The target was an HTH domain-containing protein from Alphaproteobacteria.

Target sequence: MAEVKIHVDRLEDMASRFTAAWKKAEAGEAVDERHLSFESWSALTQALSVKRLELLKWLNAHEEPSIRSLSKSLHRDYRRVHEDVQILRTAGLIAGDSLHVECDRIHTEIAL

Starting minibinder sequence: MKKLEKLLKIAEQYPPFGVNFKEQKSEIEELINSIGNKEKSLRLMEEISKKLNLSKSQKKFFFFLIYLIYKFLAEEDGKEIEITEKDLEEFLKQ

In silico complex, binder last:
Amino acid sequence: MAEVKIHVDRLEDMASRFTAAWKKAEAGEAVDERHLSFESWSALTQALSVKRLELLKWLNAHEEPSIRSLSKSLHRDYRRVHEDVQILRTAGLIAGDSLHVECDRIHTEIAL
Amino acid sequence: MKKLEKLLKIAEQYPPFGVNFKEQKSEIEELINSIGNKEKSLRLMEEISKKLNLSKSQKKFFFFLIYLIYKFLAEEDGKEIEITEKDLEEFLKQ
Repeated sequence: MAEVKIHVDRLEDMASRFTAAWKKAEAGEAVDERHLSFESWSALTQALSVKRLELLKWLNAHEEPSIRSLSKSLHRDYRRVHEDVQILRTAGLIAGDSLHVECDRIHTEIAL
Repeated sequence: MKKLEKLLKIAEQYPPFGVNFKEQKSEIEELINSIGNKEKSLRLMEEISKKLNLSKSQKKFFFFLIYLIYKFLAEEDGKEIEITEKDLEEFLKQ
């Protein structure tokens, strides 16, 4: 089961997580977690909109041979679905050469 | 060289601002091997940024990630890092 953890934090916080992961790897420990960091809640919600999350859930449950096939399945405009796929590929949630979803579970934690 | 492989694996698992380097592994390896060449480092970072269509914020975190990797490599290999935090401003203007 592949999981990705999403953070809204600062550059220093991202750097600390990277540094901690490096120290674990130097000690011979496995580093099996994936982490996405966003600079703000605005950036997070712009990247992971409700429609993009629905698209991810669809692709996790169904095989689609093309973006055009996906757009028909979702009953959405091709241009918008194409844009959503490209944004999700840049975020690392969809593979760059297919419509494969890179994780089964997304975990978010909100610090107040 | 095993250190480089570990750093690349971590970079794939901890992508800054949702920037995934999985498909740019060879370009990232060339960039990391350019630690002693500031002009080549900055040129490669811009080329990769264009390929990935990175936003300004994503470019900032990409620069900082490469800087961290260079720092870790220099600490063990005694290599000198030529890029500095001031170079970030120049990188972002492009």

Every structure and every effect on binding described here was computed, and none was measured in an experiment.

The first candidate carried F72M, which exchanged an aromatic ring in the binder's fourth helix for a flexible thioether. The starting design, its parent, could not be placed reliably on the target, so the partners of Phe72 were unknown. Predicted binding was essentially unchanged, and the edit was dropped. The placement stayed uncertain with methionine.

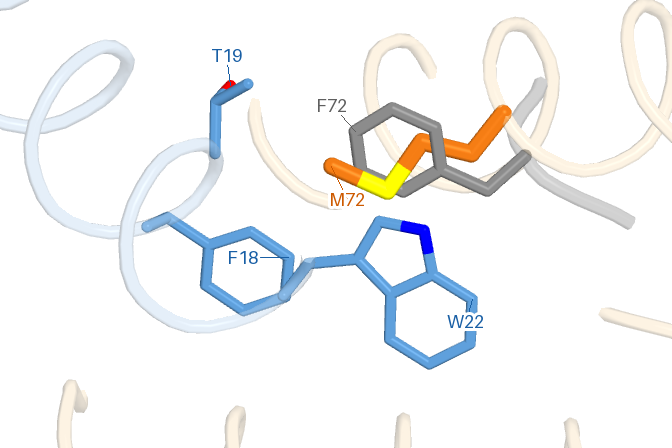
F72M beside target Phe18, Thr19 and Trp22, with the old side chain in gray, the new one in orange and target residues in blue. Here and below, any dashes link polar atoms that lie close in one sampled model; a bond that most other predictions lack is treated as absent in the text.

Y14E put a carboxylate in the loop after the binder's first helix, replacing a tyrosine whose contacts were likewise undefined. The modelled interface deteriorated. No dependable arrangement emerged to show whether the lost ring or the added charge was responsible.

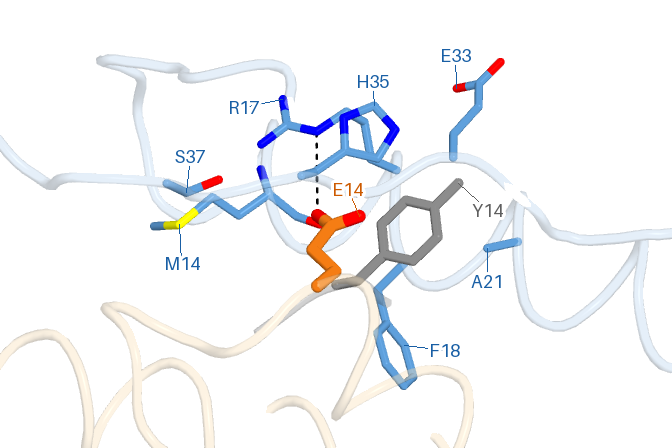
Y14E with target Arg17, Phe18, Ala21, Glu33 and His35.

Farther along that loop, F17L replaced another ring of unknown contacts with a branched aliphatic group. This candidate was expected to be a weaker binder than the parent. Its position on the target was unresolved, leaving the loss without a structural explanation.

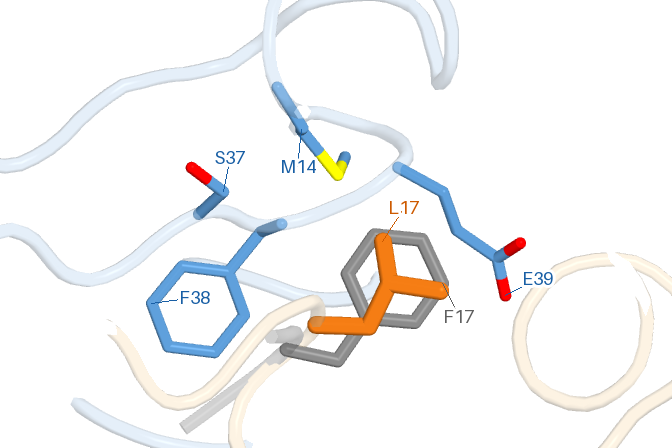
F17L with target Met14, Ser37, Phe38 and Glu39.

F61L made the same exchange in the fourth helix, where Phe61 had no assignable partners. The modelled interface neither improved nor deteriorated appreciably, and phenylalanine was retained. Leucine did not settle how the two proteins met.

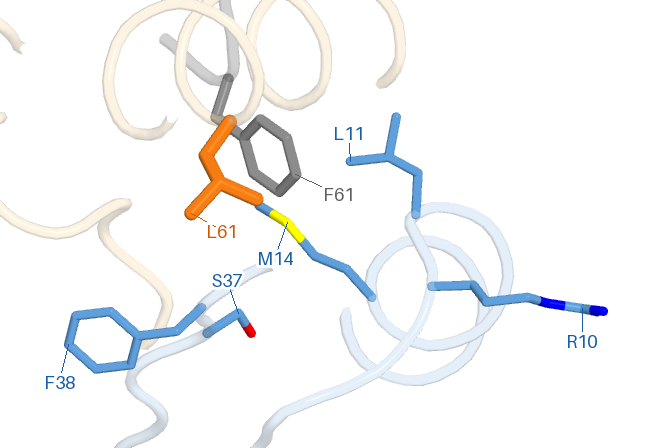
F61L near target Arg10, Leu11, Met14, Ser37 and Phe38.

With N20L, a polar amide in the binder's loop, its surroundings also uncertain, gave way to a hydrocarbon of similar size. A weaker binder was predicted. Leucine cannot form side-chain hydrogen bonds, but the complex was too poorly defined to tie the result to one.

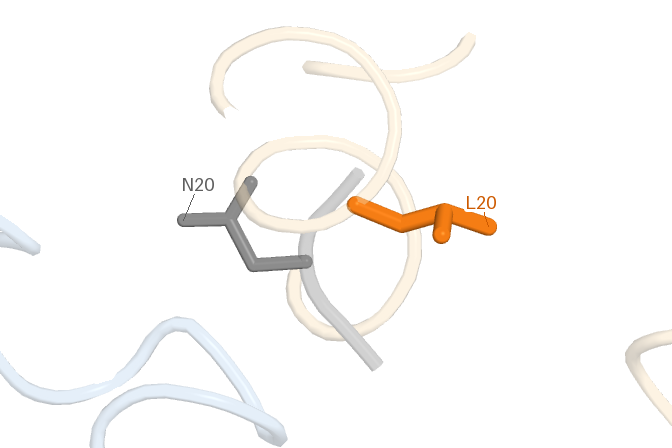
N20L, with the old binder overlaid on the new pose and no target residue near enough to be drawn.

Y14F removed only the hydroxyl from the loop's Tyr14, whose partners were still unknown. The modelled interface improved, and this candidate became the parent. The binder now took up a well-defined position, with Phe14 against target Arg17, Phe18, Ala21 and His35. That site probably suited a nonpolar ring, since burying a hydroxyl, or the carboxylate tried earlier, costs hydration that must be repaid by well-placed polar partners.

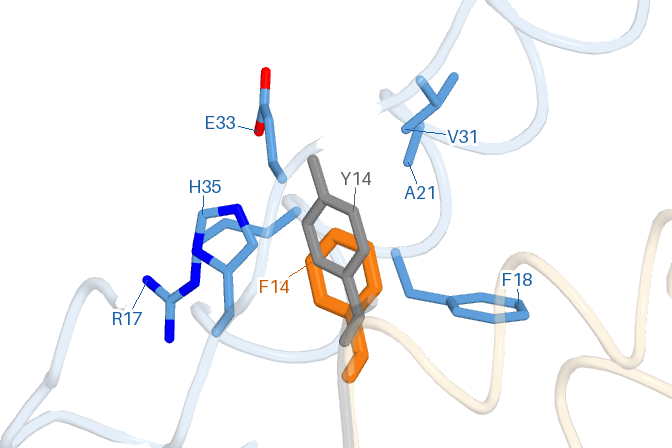
Y14F among target Arg17, Phe18, Ala21, Val31, Glu33 and His35.

In the new parent, Leu68 of the fourth helix rested on target Ala15 and Phe18, and L68A cut it back to a methyl group. The candidate was expected to bind more weakly. It could no longer be positioned with confidence, which suggested that leucine's bulk was needed to reach the nonpolar face of the target helix.

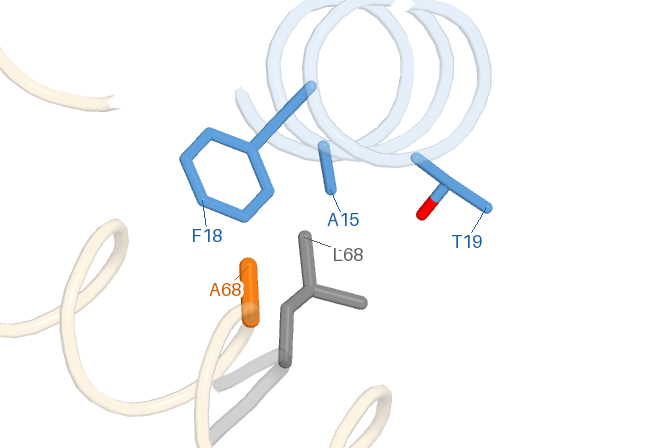
L68A opposite target Ala15, Phe18 and Thr19.

F17G deleted a loop side chain that lay against target Phe38, at a residue whose main chain was hydrogen-bonded to that of target Ser37. Little changed in predicted binding, and the parent was kept. Glycine gave up the Phe38 contact but preserved the hydrogen bond. In this parent, the backbone pairing seemed to matter more than the ring.

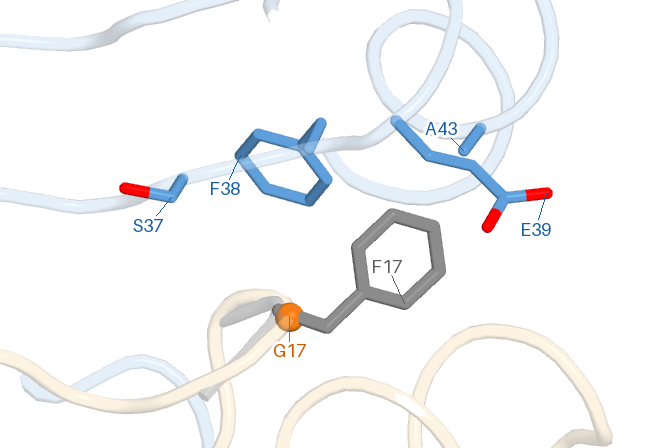
F17G with target Ser37, Phe38, Glu39 and Ala43.

Lys6, in the binder's first helix, lay along target Trp22, and K6E shortened it and reversed its charge. The modelled interface deteriorated sharply, leaving no reliable placement. Lysine can spread its methylene groups over an indole and offer a cation to the electron-rich ring face. Glutamate is poorly suited to such a surface, a plausible but unproven cause of the loss.

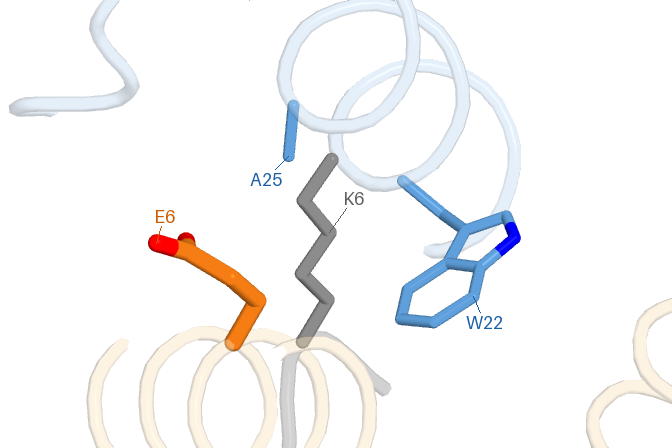
K6E beside target Trp22 and Ala25.

F17R introduced a long, cationic side chain where the binder's Phe17 touched target Phe38 and paired with the backbone of Ser37. The result was expected to be a much weaker binder, and its geometry was uncertain. Because glycine had been tolerated, the harm probably came from accommodating arginine more than from losing the ring.

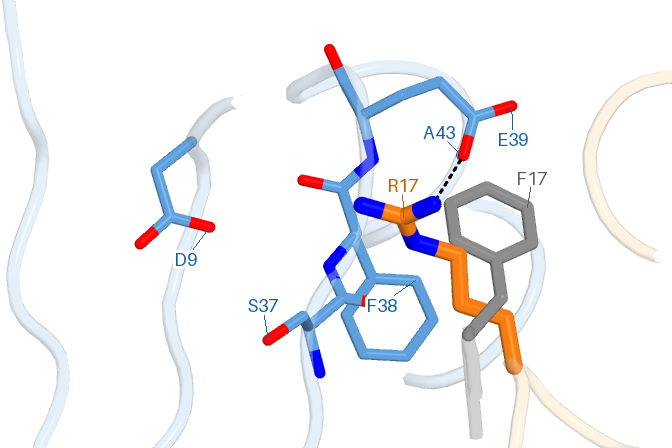
F17R with target Asp9, Ser37, Phe38, Glu39 and Ala43.

Ile10 of the first helix sat among target Phe18, Ala21, Ala25 and Val31. When I10W replaced it with an indole, the modelled interface deteriorated greatly. The new contacts could not be established, but crowding was a likely cause: a nonpolar recess that fits isoleucine need not have room for tryptophan.

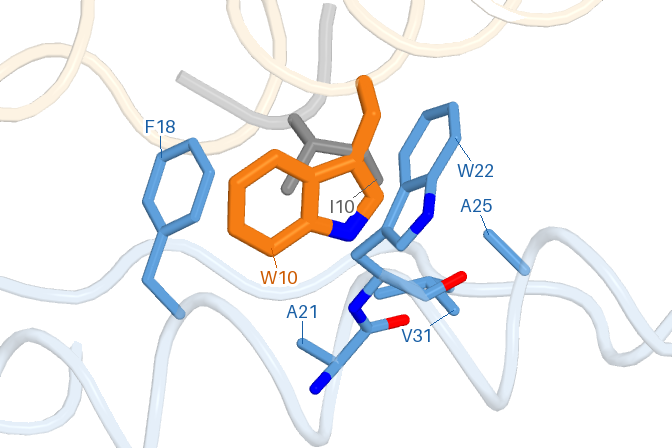
I10W among target Phe18, Ala21, Trp22, Ala25 and Val31.

L65A shortened a leucine in the fourth helix that touched target Phe18. Binding was predicted to weaken, and the binder's orientation became doubtful. Together with L68A, this pointed to a need for sizeable nonpolar groups around that target ring, although poorer packing within the binder could also have contributed.

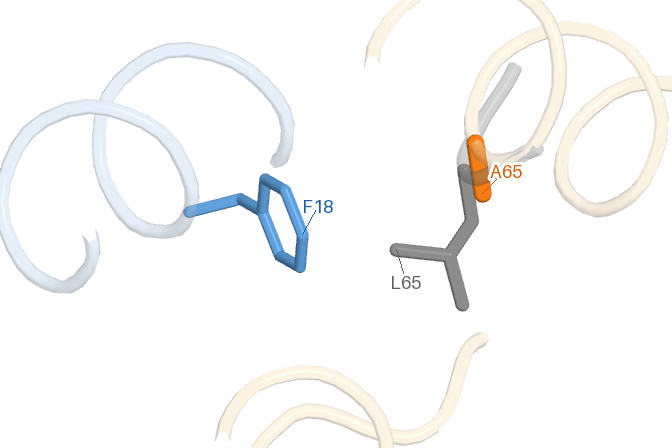
L65A beside target Phe18.

L7R placed a charge in the first helix, where Leu7 met target Trp22. The candidate was expected to bind about as well as the parent and was not carried forward. Arg7 still lay against Trp22, while binder Lys3 and Lys6 lost contact with that ring and binder Ile10 parted from target Val31. Arginine's long chain and flat guanidinium may have covered the indole well enough to offset those losses.

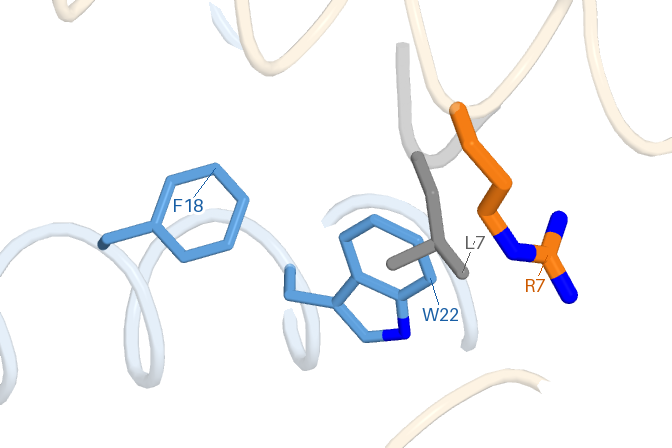
L7R with target Phe18 and Trp22.

Phe61, in the binder's fourth helix, touched both the nonpolar Leu11 and Met14 of the target and its polar Ser37 and Glu39. F61R substituted arginine there. The modelled interface improved greatly, and the candidate, now Y14F/F61R, became the parent. Arg61 kept the packing against Leu11, Met14 and Glu39, formed a salt bridge with target Asp9, and hydrogen-bonded to the Asp9 backbone and to Ser37. In the binder's loop, Pro15 gained a main-chain hydrogen bond with target Ser37 and Pro16 met target Met14, although binder Lys60 lost its salt bridge to target Glu39. Arginine apparently matched both parts of a mixed site, its stem serving the nonpolar residues and its tip making bonds that neither phenylalanine nor leucine could offer.

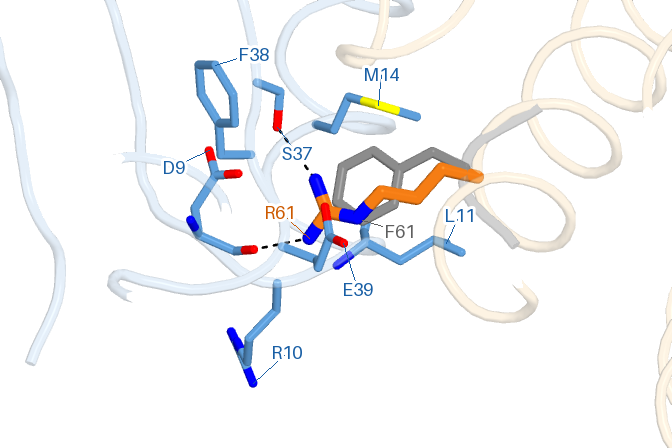
F61R among target Asp9, Leu11, Met14, Ser37 and Glu39.

R61S then put a short hydroxyl side chain in place of the arginine that linked target Asp9 and Ser37 and lay against Leu11, Met14 and Glu39. Relative to the new parent, a weaker binder was expected. Ser61 only grazed Leu11 and Met14 and kept none of the polar bonds, while binder Glu76 came near the like-charged target Glu26. Polarity alone seemed an inadequate substitute for arginine's reach and charge.

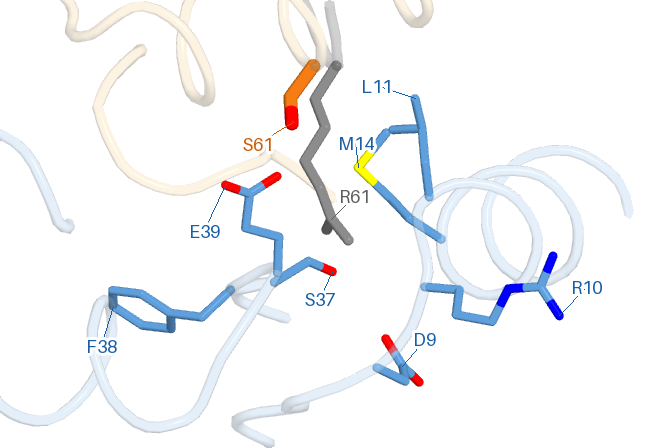
R61S among target Asp9, Leu11, Met14, Ser37 and Glu39.

F17A trimmed the loop phenylalanine, which in this parent touched target Phe38, Ala47, Thr90 and Ala91 while pairing with the Ser37 backbone. The modelled interface deteriorated. Ala17 kept that pairing and the Phe38 contact but fell short of the other residues, and binder Pro15 lost its hydrogen bond to Ser37. The ring had more partners here than when glycine was tolerated, which may explain why removing it now carried a cost.

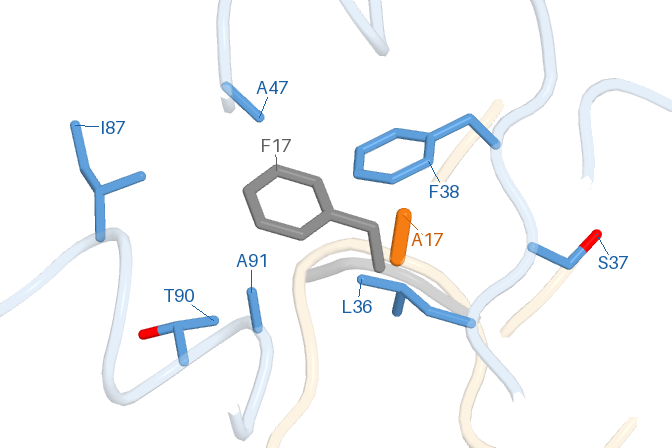
F17A with target Ser37, Phe38, Ala47, Thr90 and Ala91.

F17R was also made in the Y14F/F61R parent, replacing the same ring amid target Phe38, Ala47, Thr90 and Ala91. This candidate was expected to be a weaker binder. Arg17 touched Phe38 and formed a salt bridge with target Glu39, and binder Gln13 gained packing against target Val31 and Glu33. However, binder residues 15 and 17 both lost their main-chain bonds to target Ser37, and binder Leu7 left target Phe18. The new ion pair apparently could not repay the loss of backbone pairing and nonpolar contact.

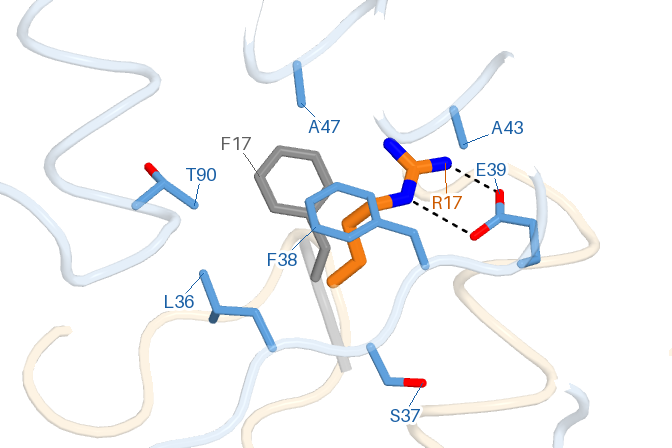
F17R with target Ser37, Phe38, Glu39, Ala47 and Thr90.

F14H exchanged the loop phenyl ring lying against target Arg17, Ala21, Val31 and His35 for a smaller, more polar imidazole. The modelled interface deteriorated. His14 touched Arg17, Phe18 and His35 but not Ala21 or Val31. Binder Ile10 traded target Ala25 and Val31 for Trp22, and binder Gln13 lost its hydrogen bond to the backbone of target Glu33. As with tyrosine and glutamate, a more polar group seemed to suit this site less well than phenylalanine.

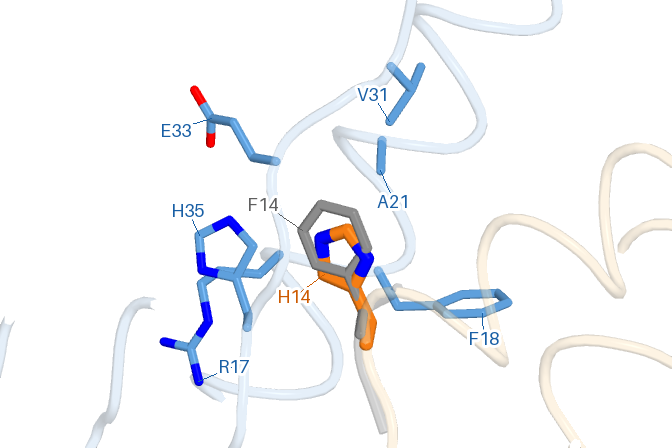
F14H among target Arg17, Phe18, Ala21, Val31, Glu33 and His35.

The best design overall was Y14F/F61R, which had a confidently modelled interface and was expected to be a much stronger binder than the starting protein.

Final sequence: MKKLEKLLKIAEQFPPFGVNFKEQKSEIEELINSIGNKEKSLRLMEEISKKLNLSKSQKKRFFFLIYLIYKFLAEEDGKEIEITEKDLEEFLKQ

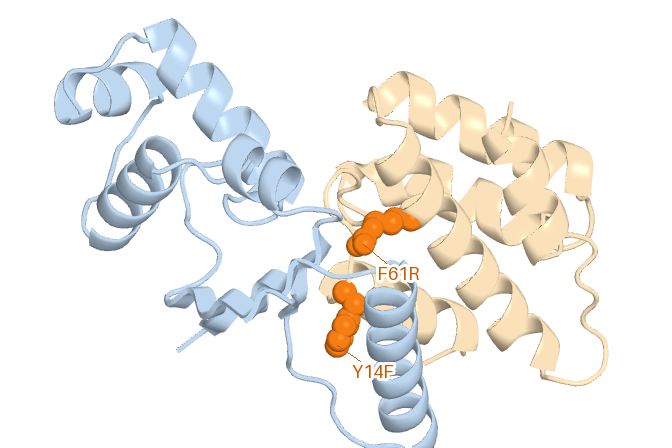
The final complex, with the target in pale blue, the binder in pale orange and the changed side chains, Phe14 and Arg61, as orange spheres.

The predictions favored a binder that covered the target helix bearing Phe18 and Trp22 with well-fitted nonpolar groups. Binder Leu7, Ile10, Leu65, Leu68, Ile69 and Phe72 surrounded Phe18, while Lys3 and Lys6 lay against Trp22. Alanine at binder position 65 or 68, tryptophan at 10 and glutamate at 6 were all disfavored, whereas position 7 tolerated arginine.

In the binder's loop, the preference was for a plain phenyl ring at position 14 and for main-chain pairing of residues 15 and 17 with target Ser37. Nothing tried at position 17 bettered phenylalanine, and arginine there was disfavored in both parents, even when it made a salt bridge. At position 61, by contrast, the predictions favored a long, positively charged side chain that could reach target Asp9 and Ser37 while still covering Leu11 and Met14. Added charge was rewarded where it preserved the packing and backbone hydrogen bonds around it.